A nanobody against a DUF424 protein from Aeropyrum

The site on this DUF424 domain-containing protein from Aeropyrum posed a problem of mixed chemistry. Aromatic and aliphatic side chains lay among charged and polar groups, so a binder had to cover oily surface while compensating any polar atoms it stripped of water.

Target sequence: MAMFYIRRVETPEGLVMVLVTDEDVMERAVYDEERGVRIIVSRSFYGGSLGTEADAIKTIEKADIIVLTGEKSVSIGVRMGLVNPDSVLEVKGIKQVQVFKFSY

Starting nanobody sequence: QLQLVESGGGLVQPGGSLRLSCEASGFTSRIILTGWYRQAPGKQRELVAFIASNGTTRYADSVKGRFTISRDNAKNTVYLQMNSLRPEDTAIYYCATLVRDYWGSPPIKYYWGKGTPVTVSS

The predicted pose of the binder on its target:
């Protein structure tokens, strides 16, 4: 059973931001020097409670802003119908996508 | 990289109107939302309104029906039209944007303007 780091943060606007991150990418940093882009998965920002996919789905459902990091986390967002494939950033095998839901 | 300049503040009588402007320059294609916030002396900064890149708007309950947020993409400017102003609307009004930052960590961050003061008094 895959586990995920799940973090919930309230923004200054009172929006709910949720971060879901694969275990195996936590604390990794990858750089694409040619594109000038990077993914740095710092525990200070991405760290949270470990949970199952069911836990992640529940938390994502209540979120306004969702940051999904890693293949498995991004796959959750795809299966939930939230992810535009053109919005997924990939650097050296690590994927990240940010989803903005403003639907209440 | 991204700079925000507020303008349009001033002194106005109760019941009056002001239009605030927030002009953005820099990497404006990465803006997720732009918000107006206000801070009265001795109070915490509070949200007034925001407009998201997809056009969604939200307002604080205290300003609904009196304030309108809008965007002019050609000028990279977000406006706050403030009507029926009350003394309790007196504050420094700040513009802020939430921005994607693919070169940094975290990948999302805020940029803030310097503020524009609004005084509503007789």
């Amino acid at each position: 059973m895959a586990m995920f780091y799940i973090r919930r943060v309230e923004t200054p606007e009172g929006l709910v931001m949720v971060l879901v991150t694969d275990e195996d990418v936590m604390e990794r940093a990858v750089y694409d020097e040619e594109r000038g882009v990077r993914i740095i998965v710092s525990r200070s920002f991405y760290g949270g409670s470990l949970g199952t996919e069911a836990d992640a789905i529940k938390t994502i459902e209540k979120a306004d802003i969702i940051v999904l990091t890693g293949e498995k986390s991004v796959s959750i967002g795809v299966r939930m119908g939230l992810v535009n494939p053109d919005s997924v950033l990939e650097v050296k095998g690590i994927k990240q996508v940010q989803v903005f839901k403003f639907s209440y | 990289q991204l700079q925000l300049v507020e303008s349009g503040g001033g002194l106005v009588q109760p019941g009056g109107s002001l239009r605030l402007s927030c002009e953005a320059s820099g990497f404006t294609s990465r803006i997720i939302l732009t918000g107006w916030y206000r801070q009265a002396p001795g109070k915490q900064r509070e949200l007034v309104a925001f407009i998201a890149s997809n056009g969604t708007t939200r307002y604080a309950d205290s300003v609904k029906g009196r304030f309108t947020i809008s965007r002019d993409n050609a000028k990279n400017t977000v406006y706050l039209q403030m009507n029926s102003l009350r003394p309790e609307d007196t504050a420094i009004y700040y513009c802020a944007t939430l921005v994607r930052d693919y070169w940094g960590s975290p990948p999302i961050k805020y940029y803030w303007g310097k503020g524009t003061p609004v005084t509503v008094s007789s």

Every structure and binding outcome here was predicted from a model of the interface, not measured. Residues are numbered sequentially along each chain, without an antibody numbering scheme, and all mutations were in the binder.

Mutant 1. R58P replaced a CDR2 arginine lying against target Y104, and Y110P replaced a CDR3 tyrosine that touched target P12 and hydrogen-bonded to E13. Predicted affinity decreased sharply from the start. No reliable complex emerged; proline may have cost contacts or distorted the backbone at either position.

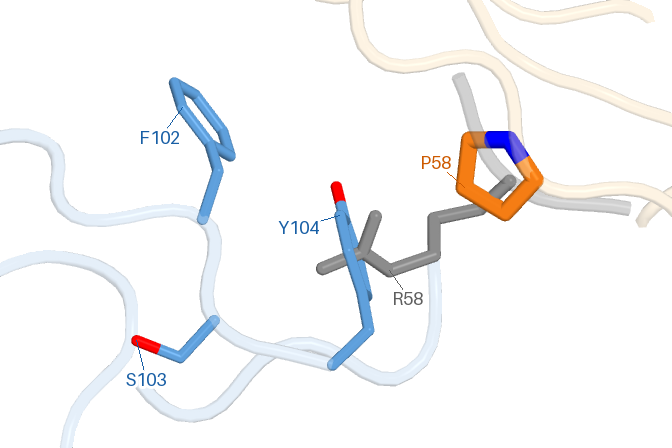
R58P is shown near target F102, S103 and Y104, with the old side chain gray, the new one orange and target residues blue. Only one of the repeated predictions is pictured each time, with dashes for its possible hydrogen bonds; a bond that most other predictions lack is treated as absent in the text.

Mutant 2. L33I altered a CDR1 leucine in contact with target F102. The mutant scored about level with the starting design and was not kept. Isoleucine met the same ring, suggesting that either isomer could supply this nonpolar contact.

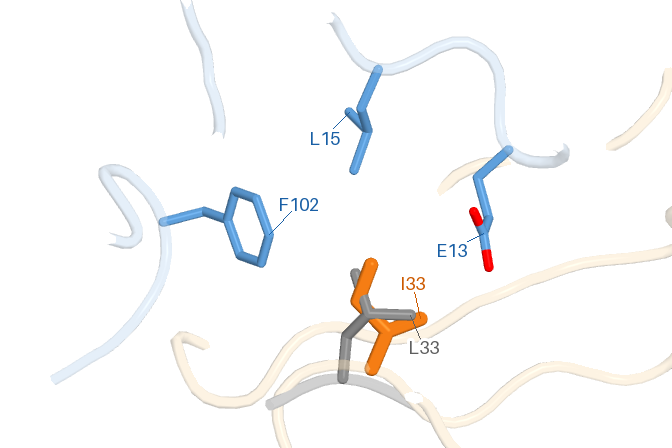
L33I is shown with target E13, L15 and F102.

Mutant 3. R100E and P107A changed CDR3, where the arginine had hydrogen-bonded to target Q98 and touched F100, and the proline had rested on target F45 and Y46. The pair scored below the start. Without a dependable pose, the effects of charge reversal and a looser loop could not be separated.

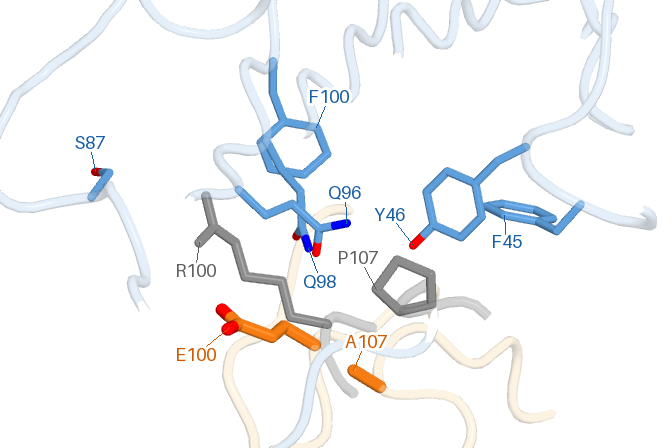
R100E and P107A are overlaid on the earlier pose near target F45, Y46, Q98 and F100.

Mutant 4. F50Q and R58W replaced CDR2 residues touching target F102 and Y104, respectively. A large decrease in predicted affinity followed, and the binding geometry was uncertain. A polar amide may have substituted poorly for the phenyl ring, or tryptophan may have been too bulky.

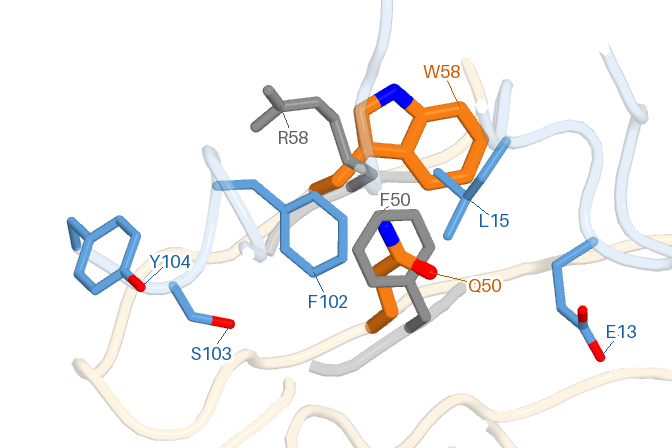
F50Q and R58W appear with target E13, L15, F102 and Y104.

Mutant 5. F50E put an acid in place of the ring beside target F102, while R100Q neutralized the arginine at target Q98 and F100. This mutant scored far below the start and could not be placed with confidence. Burying a carboxylate was one plausible penalty, although neither mutation was tested alone.

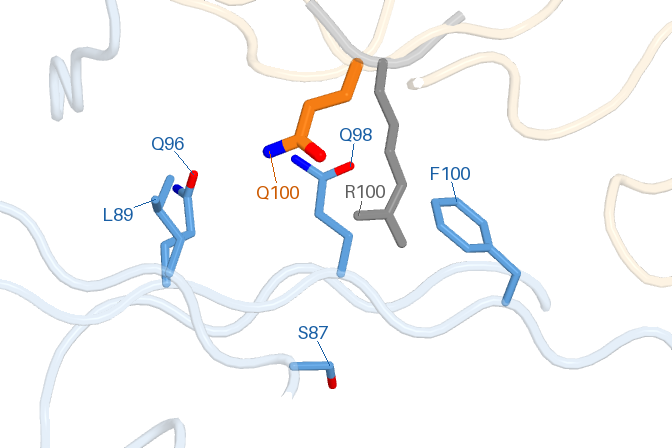
R100Q is shown near target Q96, Q98 and F100.

Mutant 6. S53N and N54S swapped adjacent CDR2 residues, neither of which had a persistent target contact. Predicted affinity increased, and both mutations entered the best design so far. Binder S54 touched target S103 and hydrogen-bonded to its backbone, whereas binder N53 found no steady partner. Elsewhere, binder L98 reached target F100, while binder R58 and R100 lost packing against target Y104 and Q98, respectively. The shorter serine may have suited the backbone bond, though the gain belonged to the pair.

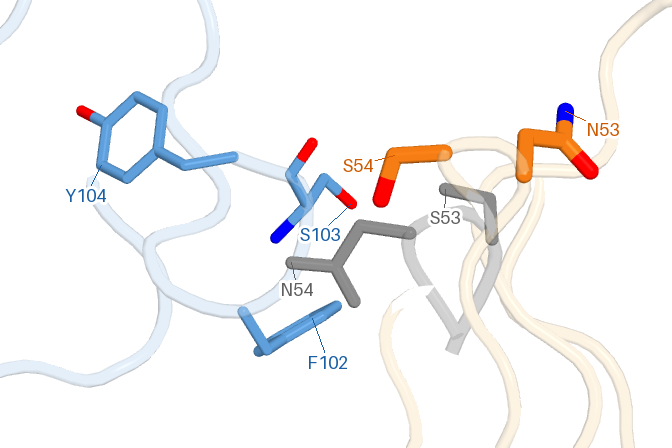
S53N and N54S appear beside target F102, S103 and Y104.

Mutant 7. L33V shortened the leucine against target F102, and L98G removed the CDR3 side chain against target F100. The result scored far below mutant 6. No trustworthy pose was obtained, but the loss of hydrocarbon around both rings offered a likely explanation.

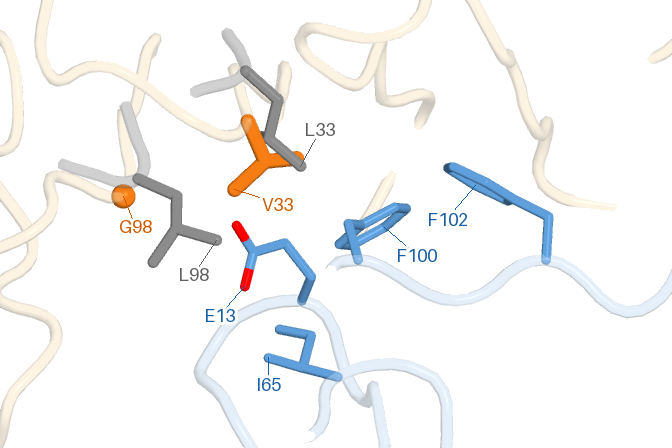
L33V and L98G are shown with target I65, F100 and F102.

Mutant 8. L33N placed an amide where leucine had met target F102, and S105Y enlarged a CDR3 serine lying against target I40. Predicted affinity decreased greatly, with no well-defined complex. Either polarity at an oily contact or crowding by tyrosine could have been responsible.

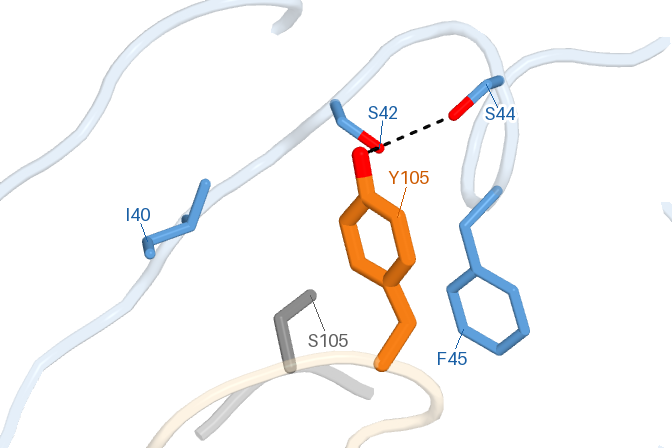
S105Y appears near target I40, S42, S44 and F45.

Mutant 9. L33I, at the contact with target F102, was combined with P107L, at a proline then touching target F45, Y46 and Q96. The combination scored below mutant 6. Binder I33 touched target E13 and F102. Binder L107 retained target Q96 and made a backbone hydrogen bond to Q98, but left both helix aromatics. Since L33I alone had been neutral earlier, losing the proline was the likelier cause.

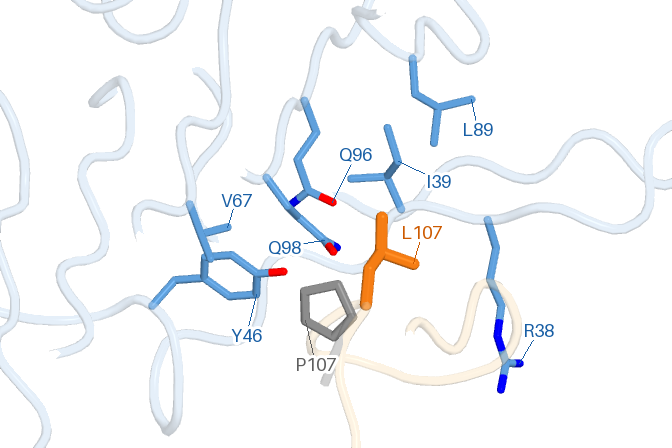
P107L is shown among target Y46, V67, Q96 and Q98.

Mutant 10. Y102L replaced a CDR3 tyrosine that touched target V37 and L89 and paired backbone to backbone with R38; P107H replaced the proline at target F45, Y46 and Q96. Predicted affinity decreased. The leucine kept only target V37, while the histidine touched target I39 and hydrogen-bonded to Q96 and the R38 backbone. These polar bonds apparently did not repay the lost packing and backbone pairing.

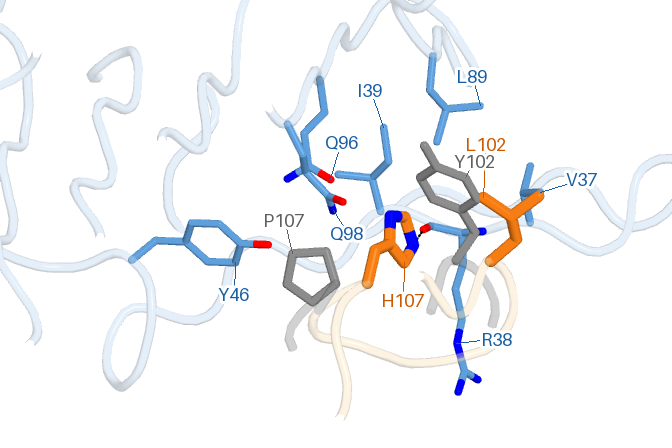
Y102L and P107H appear with target V37, R38, I39 and Q96.

Mutant 11. W103Y and I108T reduced the size of two CDR3 residues. The tryptophan had lain on target G36, hydrogen-bonding to that residue's backbone and, through its own backbone, to target R38; the isoleucine had touched target M17 and F100. The mutant scored below the best design so far. Tyrosine stayed on target G36 without either bond, and threonine kept only target F100. Either loss may have outweighed a new contact between binder P107 and target V67.

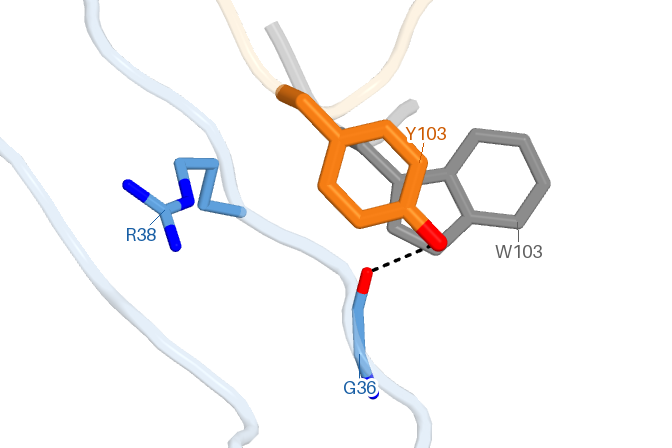
W103Y is shown beside target G36 and R38.

Mutant 12. I32V trimmed a CDR1 residue spanning target F100 and F102, and L98I moved the branch of the leucine on target F100. Together they decreased predicted affinity. Valine kept only target F100, and isoleucine merely grazed target I65 and F100. Binder S54 also lost its packing on target S103, although binder R58 regained target Y104 and binder P107 formed a backbone hydrogen bond to target Q98. Thinner coverage of the phenylalanines was a plausible cause.

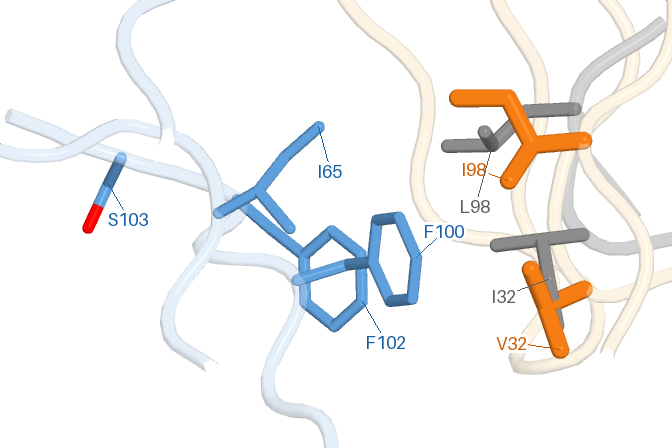
I32V and L98I appear with target I65, F100, F102 and S103.

Mutant 13. L98M replaced the leucine on target F100, and R100I replaced an arginine that by then only brushed target Q98 and F100. The pair scored above mutant 6 and was carried forward. Both new side chains lay against target F100, and methionine also reached target I65. Binder L33 and F50 gained contact with target E13, the latter leaving target F102, and binder S54 hydrogen-bonded to the target F102 backbone. Flexible methionine and nonpolar isoleucine together probably fitted this hydrophobic strand surface more closely.

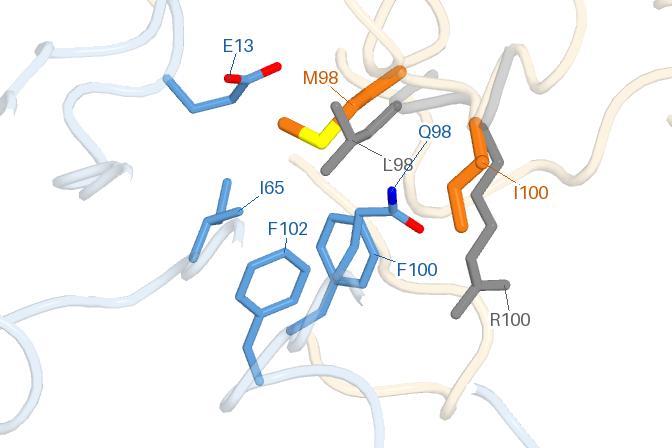
L98M and R100I are shown near target I65, Q98 and F100.

Mutant 14. F50E changed the ring now against target E13 and L15, while M98L reverted the methionine on target I65 and F100. Predicted affinity fell far below that of mutant 13, and no convincing pose remained. Because earlier designs had accommodated binder L98, suspicion fell mainly on the glutamate, which could have repelled target E13.

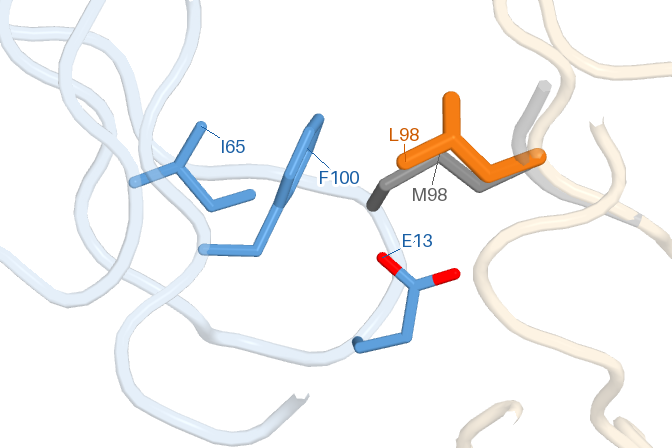
M98L is overlaid on the earlier pose beside target E13, I65 and F100.

Mutant 15. A52F enlarged a CDR2 alanine touching target F102. Predicted affinity increased, making this the best design so far. The new ring contacted target F102 and Y104, and binder I32 also reached that tyrosine. Added aromatic packing probably outweighed the contacts lost by binder L33 and F50 with target F102 and L15, respectively, and a lost hydrogen bond from binder N53 to target S103.

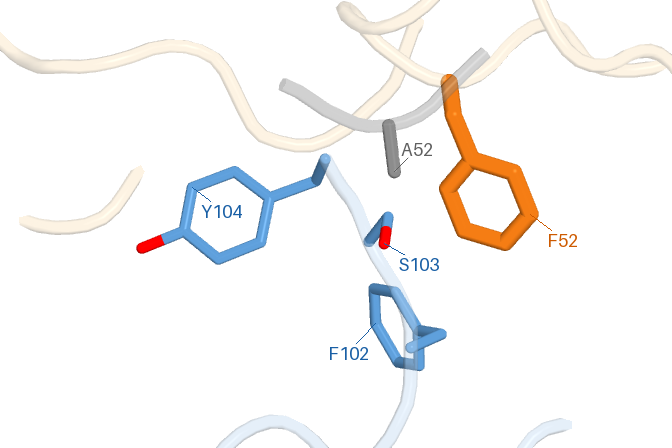
A52F appears with target F102, S103 and Y104.

Mutant 16. Y110H exchanged the tyrosine that lay against target P12 and E13 and hydrogen-bonded to the latter. The mutant scored above mutant 15 and was kept. Histidine made the same contacts, so these did not explain the gain. Farther away, binder W103 recovered its hydrogen bonds to target G36 and R38, and binder P107 lost packing on target Q98, perhaps reflecting a resettling of CDR3.

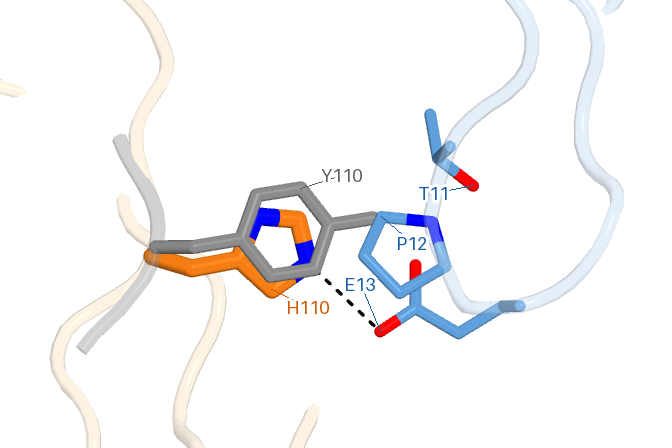
Y110H is shown beside target T11, P12 and E13.

Mutant 16 was the best design overall. It carried A52F, S53N, N54S, L98M, R100I and Y110H, had a confidently modelled interface, and scored far above the start in predicted affinity.

Final sequence: QLQLVESGGGLVQPGGSLRLSCEASGFTSRIILTGWYRQAPGKQRELVAFIFNSGTTRYADSVKGRFTISRDNAKNTVYLQMNSLRPEDTAIYYCATMVIDYWGSPPIKHYWGKGTPVTVSS

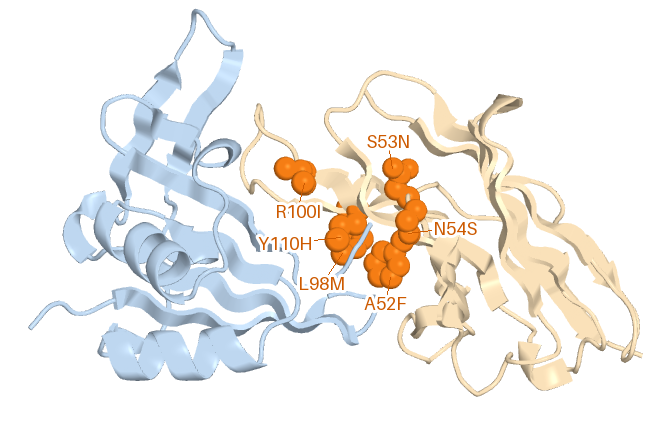
The final complex is shown with the target pale blue, the binder pale orange and side chains differing from the start as orange spheres.

The predictions favored broad nonpolar coverage of target I65, F100, F102 and Y104, supplied by binder I32, M98 and I100 and an aromatic ring at position 52. Around target P12 and E13, they favored a binder with hydrogen-bonding rings, Y37 and H110, supported by hydrophobic side chains at 33 and 50. The preferred binder also paired N53 with a small S54, and its CDR3 kept W103 bonded to target G36 and R38, a small S105 against target I40, prolines 106 and 107 on target F45, and I108 on target M17 and F100.

The predictions disfavored binders with polar replacements at 33 or 50, smaller side chains facing the target phenylalanines, loss of P107, or prolines at 58 and 110. These cautions came from paired mutations, so they applied more firmly to the combinations than to any single residue.